# Fitting a nanobody to a helix and loop on a DUF3303 protein

A surface that mixes polar and nonpolar groups poses a chemical problem: a binder must cover the hydrophobic side chains while replacing the hydrogen bonds that their polar neighbours made with water. The site considered here, on a DUF3303 domain-containing protein, was of this kind. A helix presented phenylalanine, histidine and glutamine side chains, the following loop carried an arginine and leucines, and a strand added a tyrosine.

Target sequence: MPKFMVIETFKPNCRDLAYERFHQQGRLLPSGLHYLDSWLEANGNRCFQLMETSDIALFDQWIAHWEDLVSFEVIELGEKPQL

Starting nanobody sequence: QVQLQESGGGLVQAGGSLKLSCTASGLTSSIEVMGWFRQIARKKREFVASISTIGGFTNYLDSVKGRFIISRDDAKNTLYLQMNSLKPEDTAVYYCAAGGLNGPSYDEDTYQYWGQGTQVTVSS

Predicted structure:
């Protein structure tokens, strides 16, 4: 199943509001879009979130719940690097 | 192998107080919320309160706001529900639950792990 790195950037003064919605309503994921893991950037400005889906259109549905508080960049991941 | 065990239930007169405890073992980083639900005989489980594992965000059923206080002791891996000003309508089996916040904290389907329940009986 294709994996994606989603970079979430909090809009100004929206971090606490985003956490409040998250606690009350969860991630609001549509069926078929899966959360795997996430990491806050060390300076707290962004969240890096690993997700997977076979239907990339589901990101639009999910983002619609959050775009008032968070800006998104969705990056499709490829194979592990070979050295 | 998250395991949850409730204690502290019992019989109490209306207007009294009880404190429920839920001892947890095997918690992982995938557990993002813990909560209390209650069940009156032959009815669906009802959400009572939840607390997030990071940040301590709480949510309450409207009818218990101001009377019930949910809290955690991270050092003891223990969830609490302080129940004050108890009413006969609070009589139920109370369940501790834990899960990931892919869905809302008030939805029982958000919670993957459940205790066996403890009976609370409030007499008039």
């Amino acid at each position: 199943m294709p994996k994606f790195m989603v970079i979430e950037t909090f809009k100004p003064n929206c971090r606490d509001l985003a956490y409040e919605r998250f606690h009350q309503q969860g991630r609001l994921l549509p069926s078929g879009l899966h959360y795997l893991d996430s990491w806050l950037e060390a300076n707290g400005n962004r969240c890096f979130q690993l997700m997977e889906t076979s239907d990339i259109a589901l990101f639009d549905q999910w983002i619609a719940h959050w775009e008032d508080l968070v800006s998104f960049e969705v990056i499709e991941l490829g194979e592990k690097p070979q050295l | 192998q998250v395991q949850l065990q409730e204690s502290g239930g019992g019989l109490v007169q209306a207007g009294g107080s009880l404190k429920l405890s839920c001892t947890a073992s095997g918690l992982t980083s995938s557990i993002e919320v813990m909560g209390w639900f209650r069940q009156i005989a032959r009815k669906k489980r009802e959400f009572v309160a939840s607390i997030s594992t990071i940040g301590g965000f709480t949510n309450y059923l409207d009818s218990v706001k101001g009377r019930f206080i949910i809290s955690r002791d991270d050092a003891k891996n223990t969830l609490y529900l302080q129940m004050n000003s108890l009413k006969p309508e609070d009589t139920a089996v109370y369940y501790c639950a834990a899960g990931g916040l892919n869905g809302p904290s008030y939805d029982e389907d958000t919670y993957q792990y459940w205790g066996q329940g403890t009976q609370v009986t409030v007499s008039s």

All structures and binding outcomes below were predicted by computer, and none was measured. Residues are numbered sequentially along each chain, without an antibody numbering scheme.

At the start, each of the nanobody's complementarity-determining regions (CDRs) reached the site. Glu32 in CDR1 formed a salt bridge with target Arg27, while Ser52 and Phe57 in CDR2 rested against target His23. In CDR3, Leu101, Asn102, Pro104 and Ser105 lay along the target's helix and loop. Each variant made one change to the running best, initially this design.

## 1. Binder position 50

Leucine in place of Ser50 lowered predicted affinity. Neither residue made a lasting target contact from this CDR2 position, so the effect was probably indirect. Binder Ile54 gained packing with target Tyr19, and binder Ser105 a backbone hydrogen bond with target His23. However, binder Ser52 and Asn102 lost their packing against target His23 and Leu29, respectively.

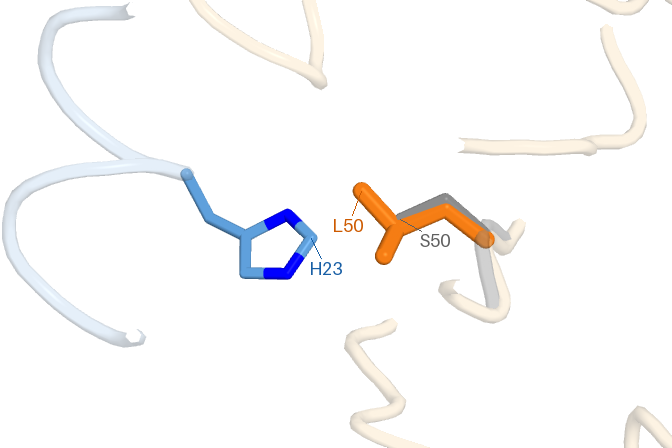
Leucine (orange) in place of Ser50 (gray), with target His23 (blue) and the old binder laid onto the new pose. Here and below, any dashes link polar atoms that lie close in one sampled model; the text goes by what most predictions agree on, which may be fewer bonds.

## 2. Binder position 52

With asparagine in place of Ser52, the variant ranked about the same and was not kept. Serine had lain against target His23, whereas the asparagine amide hydrogen-bonded to it, apparently an even exchange.

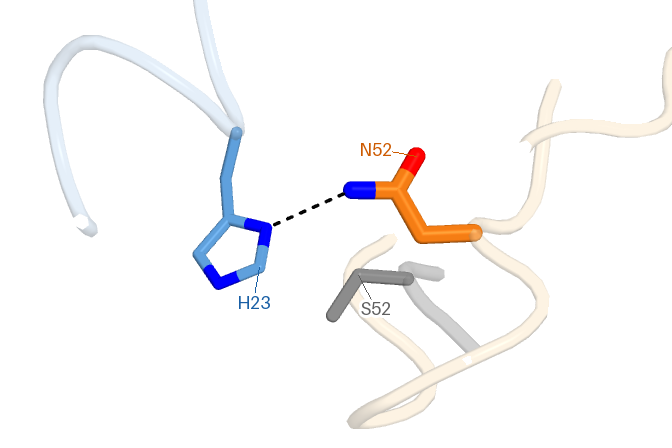
Asparagine in place of Ser52, shown with target His23.

## 3. Binder position 33

Histidine in place of Val33 made predicted binding far weaker. This CDR1 valine had no consistent contact with the target, and the variant could not be placed reliably, so contacts did not explain the result. A larger, polar ring may have fitted poorly in the space valine occupied.

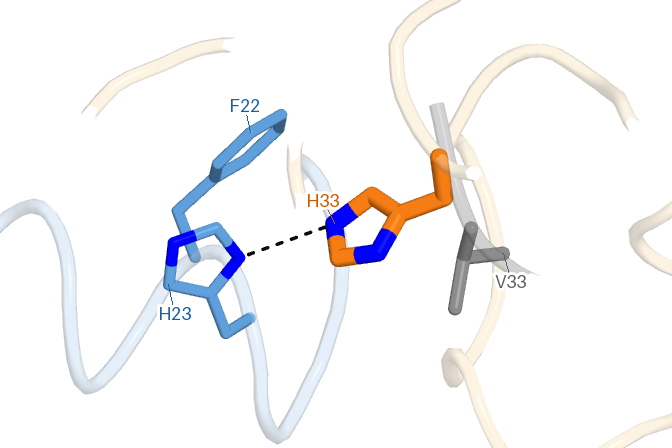
Histidine in place of Val33, shown with target Phe22 and His23.

## 4. Binder position 101

Glycine in place of Leu101 left predicted affinity essentially unchanged, and leucine stayed. Packing against target Phe22 disappeared with the side chain, but the backbone hydrogen bond to target Arg27 survived. Elsewhere, binder Ser50 gained a hydrogen bond to target His23 and binder Phe57 reached target Asp16, while binder Asn102 left target Leu29. The new contacts may have offset the losses.

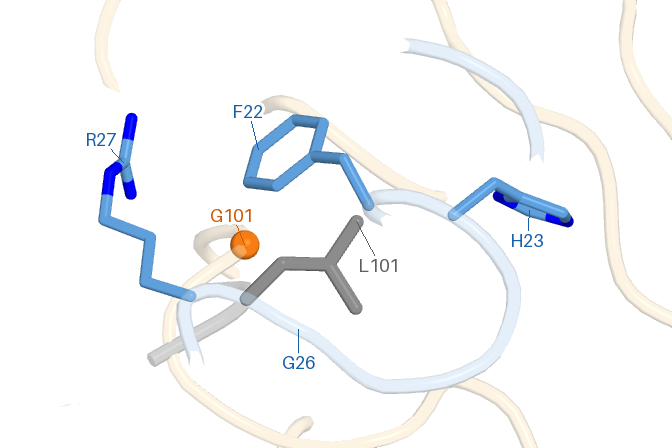
Glycine in place of Leu101, shown with target Phe22, His23, Gly26 and Arg27.

## 5. Binder position 32

The variant with asparagine in place of Glu32 ranked far worse. Glutamate had paired its negative charge with target Arg27, which a shorter, neutral amide cannot do. Loss of that salt bridge was a likely cause, although no dependable model of the new complex emerged.

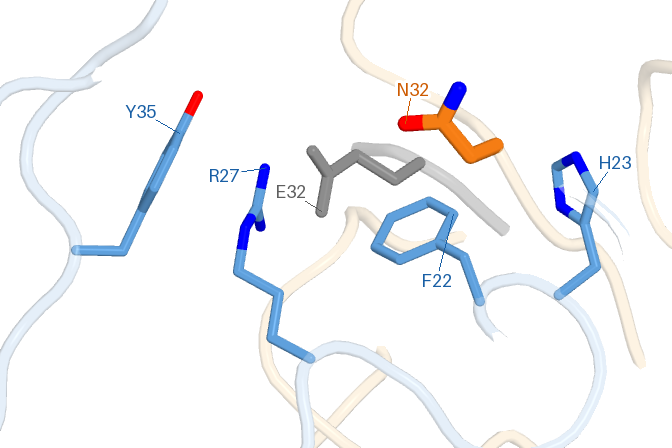
Asparagine in place of Glu32, shown with target Phe22, His23, Arg27 and Tyr35.

## 6. Binder position 34

Leucine in place of Met34 raised predicted affinity, and this variant became the running best. Neither side chain kept contact with the target. Binder Ser50 gained a hydrogen bond to target His23 and binder Asn102 lost its packing with target Leu29, but these shifts had also appeared in variant 4 without benefit. The branched leucine may instead have helped by altering the packing beneath CDR1.

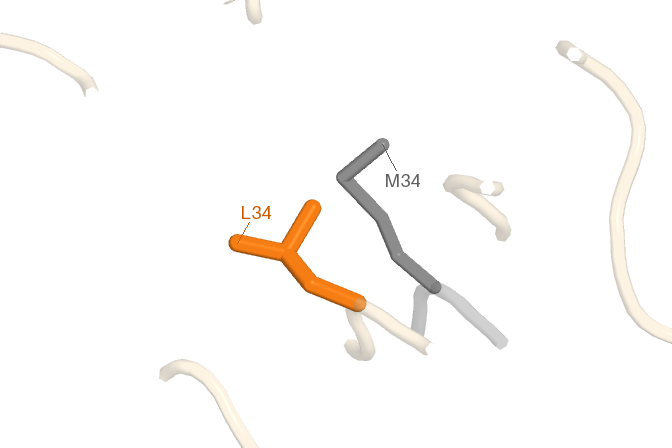
Leucine in place of Met34, with no target residue near enough to draw.

## 7. Binder position 32

With aspartate in place of Glu32, the nanobody was predicted to bind far more weakly. In the running best, glutamate lay against target Phe22 as well as pairing with target Arg27. The variant's binding geometry was uncertain. Aspartate retains the charge but is one methylene shorter, which suggested that this position needed reach and that charge alone was insufficient.

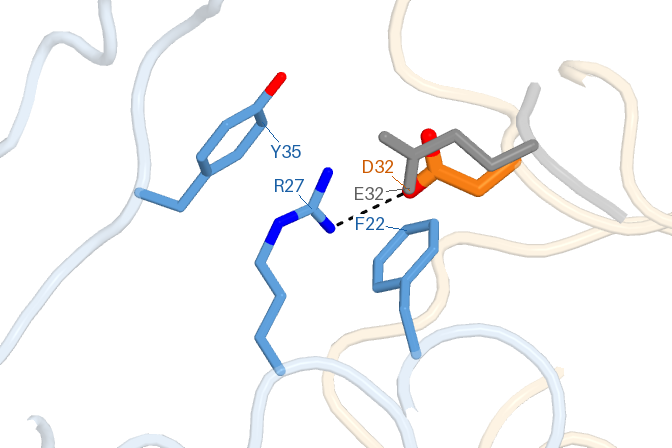
Aspartate in place of Glu32, shown with target Phe22, Arg27 and Tyr35.

## 8. Binder position 102

Proline in place of Asn102 sharply lowered predicted affinity. Asparagine had hydrogen-bonded to target Arg27 through its backbone and its side chain, and the variant yielded no trustworthy arrangement. Proline lacks a backbone NH and a polar side chain, and its ring restricts the loop's shape. Any of these properties could have been responsible.

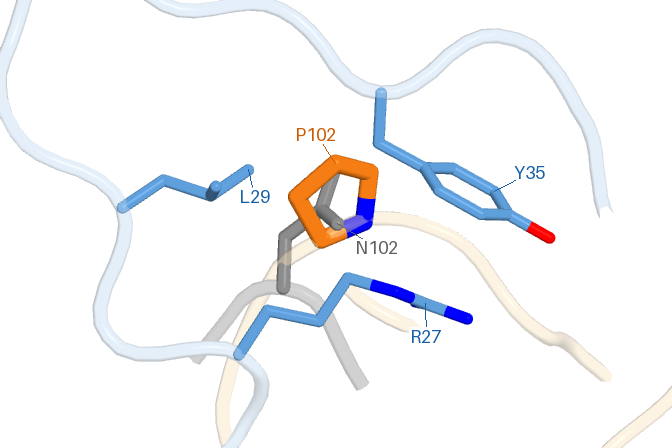
Proline in place of Asn102, shown with target Arg27, Leu29 and Tyr35.

## 9. Binder position 102

Aspartate in place of Asn102 ranked about level with the running best and was not adopted. The backbone bond to target Arg27 remained, and the side-chain hydrogen bond became a salt bridge. Binder Thr58 also gained a backbone hydrogen bond to target Gln24. The cost of removing water from a carboxylate may have cancelled the added attraction.

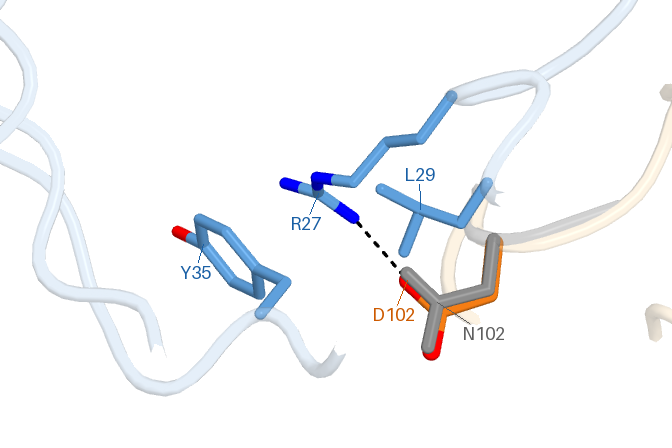
Aspartate in place of Asn102, shown with target Arg27, Leu29 and Tyr35.

## 10. Binder position 57

With lysine in place of Phe57, predicted binding was far weaker. The aromatic ring had covered target Asp16, Tyr19, Glu20 and His23. Lysine kept the His23 contact and formed a salt bridge with Glu20, but gave up the rest. Binder Ser50, Ser52 and Leu101 also lost contacts with target His23, although binder Ile54 and Asn102 gained others. A charge pair appeared to be a poor substitute for the ring's broad packing.

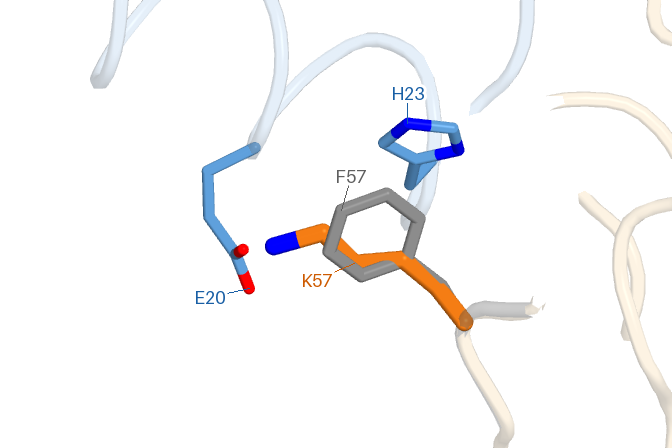
Lysine in place of Phe57, with target Glu20 and His23 and the old binder laid onto the new pose.

## 11. Binder position 105

The variant carrying methionine in place of Ser105 ranked worse. Serine had touched target His23 and hydrogen-bonded to its backbone, whereas methionine retained only the packing. In CDR2, hydrogen bonding to that histidine passed from Ser50 to Ser52 and Ile54, and Phe57 lost contact with target Glu20. The long, flexible side chain seemingly offered too little in return for what was lost.

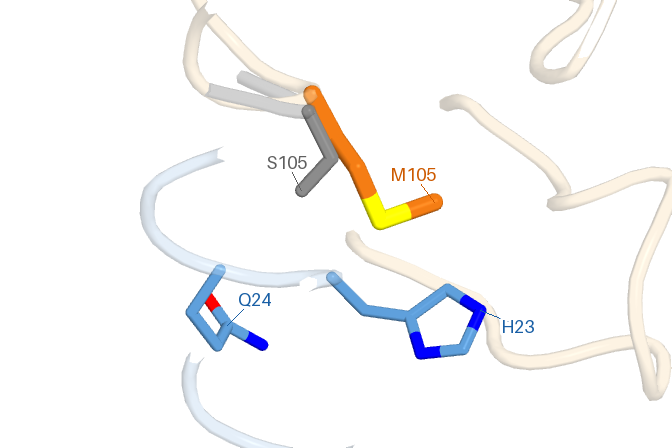
Methionine in place of Ser105, shown with target His23 and Gln24.

## 12. Binder position 104

Serine in place of Pro104 weakened predicted binding. Either residue could rest against target Gln25, but with serine, binder Asn102 lost its backbone hydrogen bond to target Arg27, while binder Leu101 gained contact with target Gly26. Proline's rigidity may have helped to align CDR3 with the target loop.

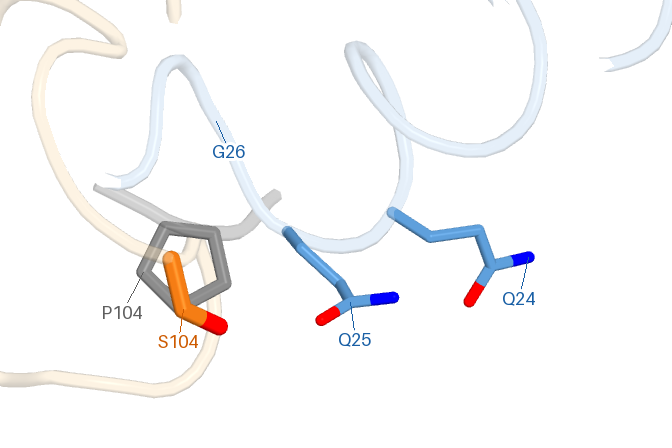
Serine in place of Pro104, shown with target Gln24, Gln25 and Gly26.

## 13. Binder position 105

With proline in place of Ser105, the nanobody was predicted to bind more tightly, and the change joined Leu34 in the running best. Proline gave up serine's contacts with target His23 and settled against target Gln24 and Gln25. The histidine gained hydrogen bonds from binder Ser52 and, at its backbone, binder Asn59, while losing the bond from binder Ser50. Binder Leu101 exchanged target His23 for Gly26, and binder Phe57 left target Tyr19.

Methionine had also removed serine's hydrogen bonds, so their loss alone did not decide the outcome. Proline plausibly compensated by fitting the end of the helix and stiffening CDR3.

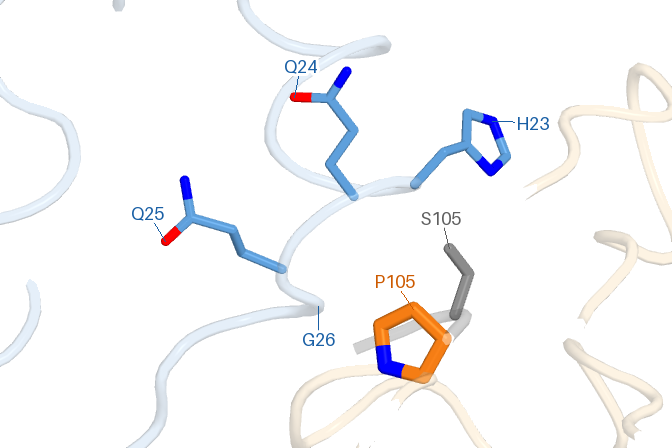
Proline in place of Ser105, shown with target His23, Gln24, Gln25 and Gly26.

## 14. Binder position 102

Aspartate in place of Asn102, now alongside Pro105, made little difference to predicted affinity and was not retained. Asparagine at this stage had backbone bonds to target Arg27 and Leu28, a side-chain bond to Arg27, and packing against Leu29. Aspartate preserved this arrangement, making the side-chain bond a salt bridge and adding a backbone bond to Leu29. Again, richer contacts did not yield a better rank.

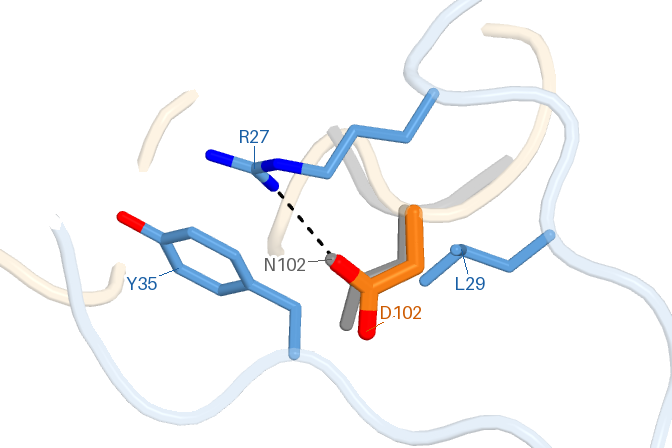
Aspartate in place of Asn102, shown with target Arg27, Leu29 and Tyr35.

## 15. Binder position 102

Isoleucine in place of Asn102 gave lower predicted affinity. It kept the backbone bonds to target Arg27 and Leu28 and the packing against Leu29, and it also reached target Tyr35. Its hydrocarbon side chain could not hydrogen-bond to the arginine, however. Together with the tolerance of aspartate, this suggested that a polar partner for Arg27 mattered more than extra hydrophobic contact.

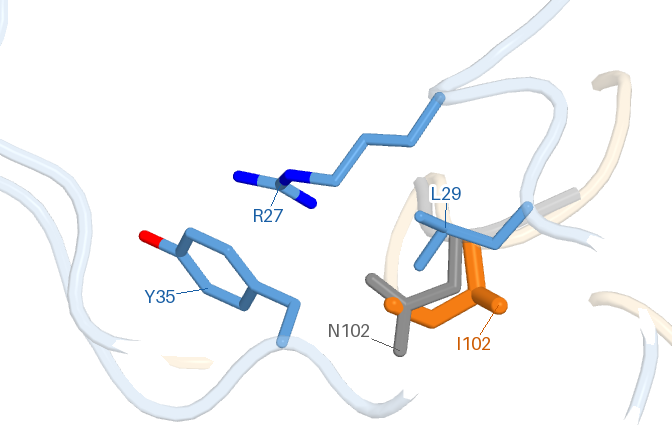
Isoleucine in place of Asn102, shown with target Arg27, Leu29 and Tyr35.

## 16. Binder position 101

The variant with proline in place of Leu101 ranked far worse. Leucine had contacted target Phe22 and Gly26 and bonded to the backbone of target Arg27, but the variant could not be positioned with confidence. Since glycine had been tolerated earlier, disruption of the backbone's shape or hydrogen bonding seemed a likelier cause than loss of the leucine side chain.

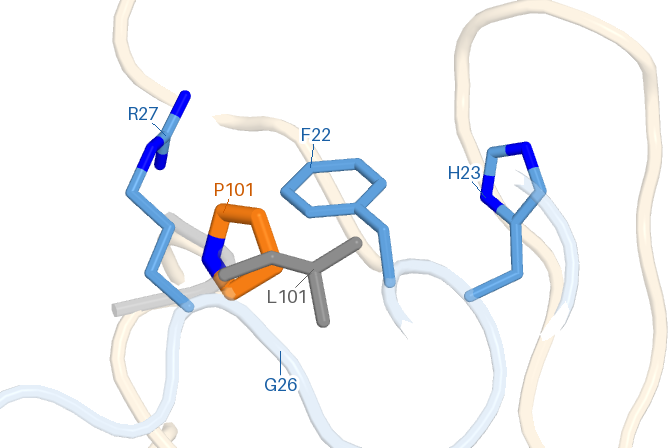
Proline in place of Leu101, shown with target Phe22, His23, Gly26 and Arg27.

## 17. Binder position 100

With serine in place of Gly100, predicted binding was much the same, and glycine remained. Neither residue consistently touched the target. CDR3 apparently had room for a small side chain here but gained nothing from it.

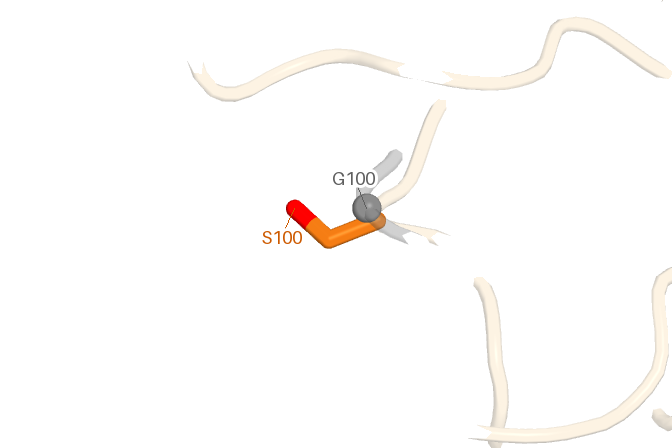
Serine in place of Gly100, with no target residue near enough to draw.

## 18. Binder position 101

Serine in place of Leu101 led to weaker predicted binding. It still touched target Phe22 and kept the backbone bond to Arg27, but lost the contact with Gly26. Binder Ser52 also lost its hydrogen bond and packing with target His23. Small size alone was an unlikely explanation, given the glycine result. The hydroxyl may have suited this spot poorly, or leucine may have mattered more once Leu34 and Pro105 were present.

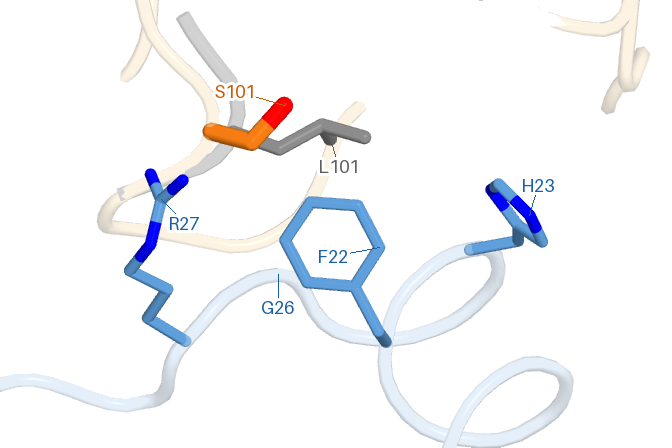
Serine in place of Leu101, shown with target Phe22, His23, Gly26 and Arg27.

## The final design

The best design overall carried leucine in place of Met34 and proline in place of Ser105. It ranked far better than the starting nanobody, and its interface was predicted with moderate confidence.

Final sequence: QVQLQESGGGLVQAGGSLKLSCTASGLTSSIEVLGWFRQIARKKREFVASISTIGGFTNYLDSVKGRFIISRDDAKNTLYLQMNSLKPEDTAVYYCAAGGLNGPPYDEDTYQYWGQGTQVTVSS

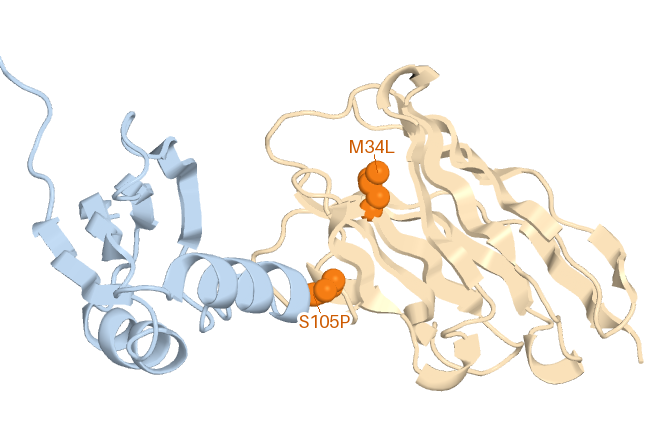
The final complex, with the target in pale blue, the binder in pale orange, and the changed side chains, Leu34 and Pro105, as orange spheres.

## What the target wants from a binder

The predictions favored an interface organized around target Arg27 and His23. The arginine was best served by a long acidic side chain, glutamate, at binder position 32, by asparagine or aspartate at 102, and by backbone hydrogen bonds from 101 and 102. Leucine at 101 also covered target Phe22 and Gly26, although glycine did as well in the starting design.

Around target His23, the predictions favored an aromatic ring at binder position 57, supported by small polar residues at 52 and 59. Prolines at binder positions 104 and 105 suited the glutamines at the end of the target helix, and leucine at 34 helped without direct contact.

The binder changes to avoid, by these predictions, were shorter side chains at 32, histidine at 33, leucine at 50, lysine at 57, proline at 101 or 102, serine at 101 or 104, isoleucine at 102 and methionine at 105. New salt bridges brought no predicted gain, and the favored changes were nonpolar ones that plausibly refined the shape of the binding loops.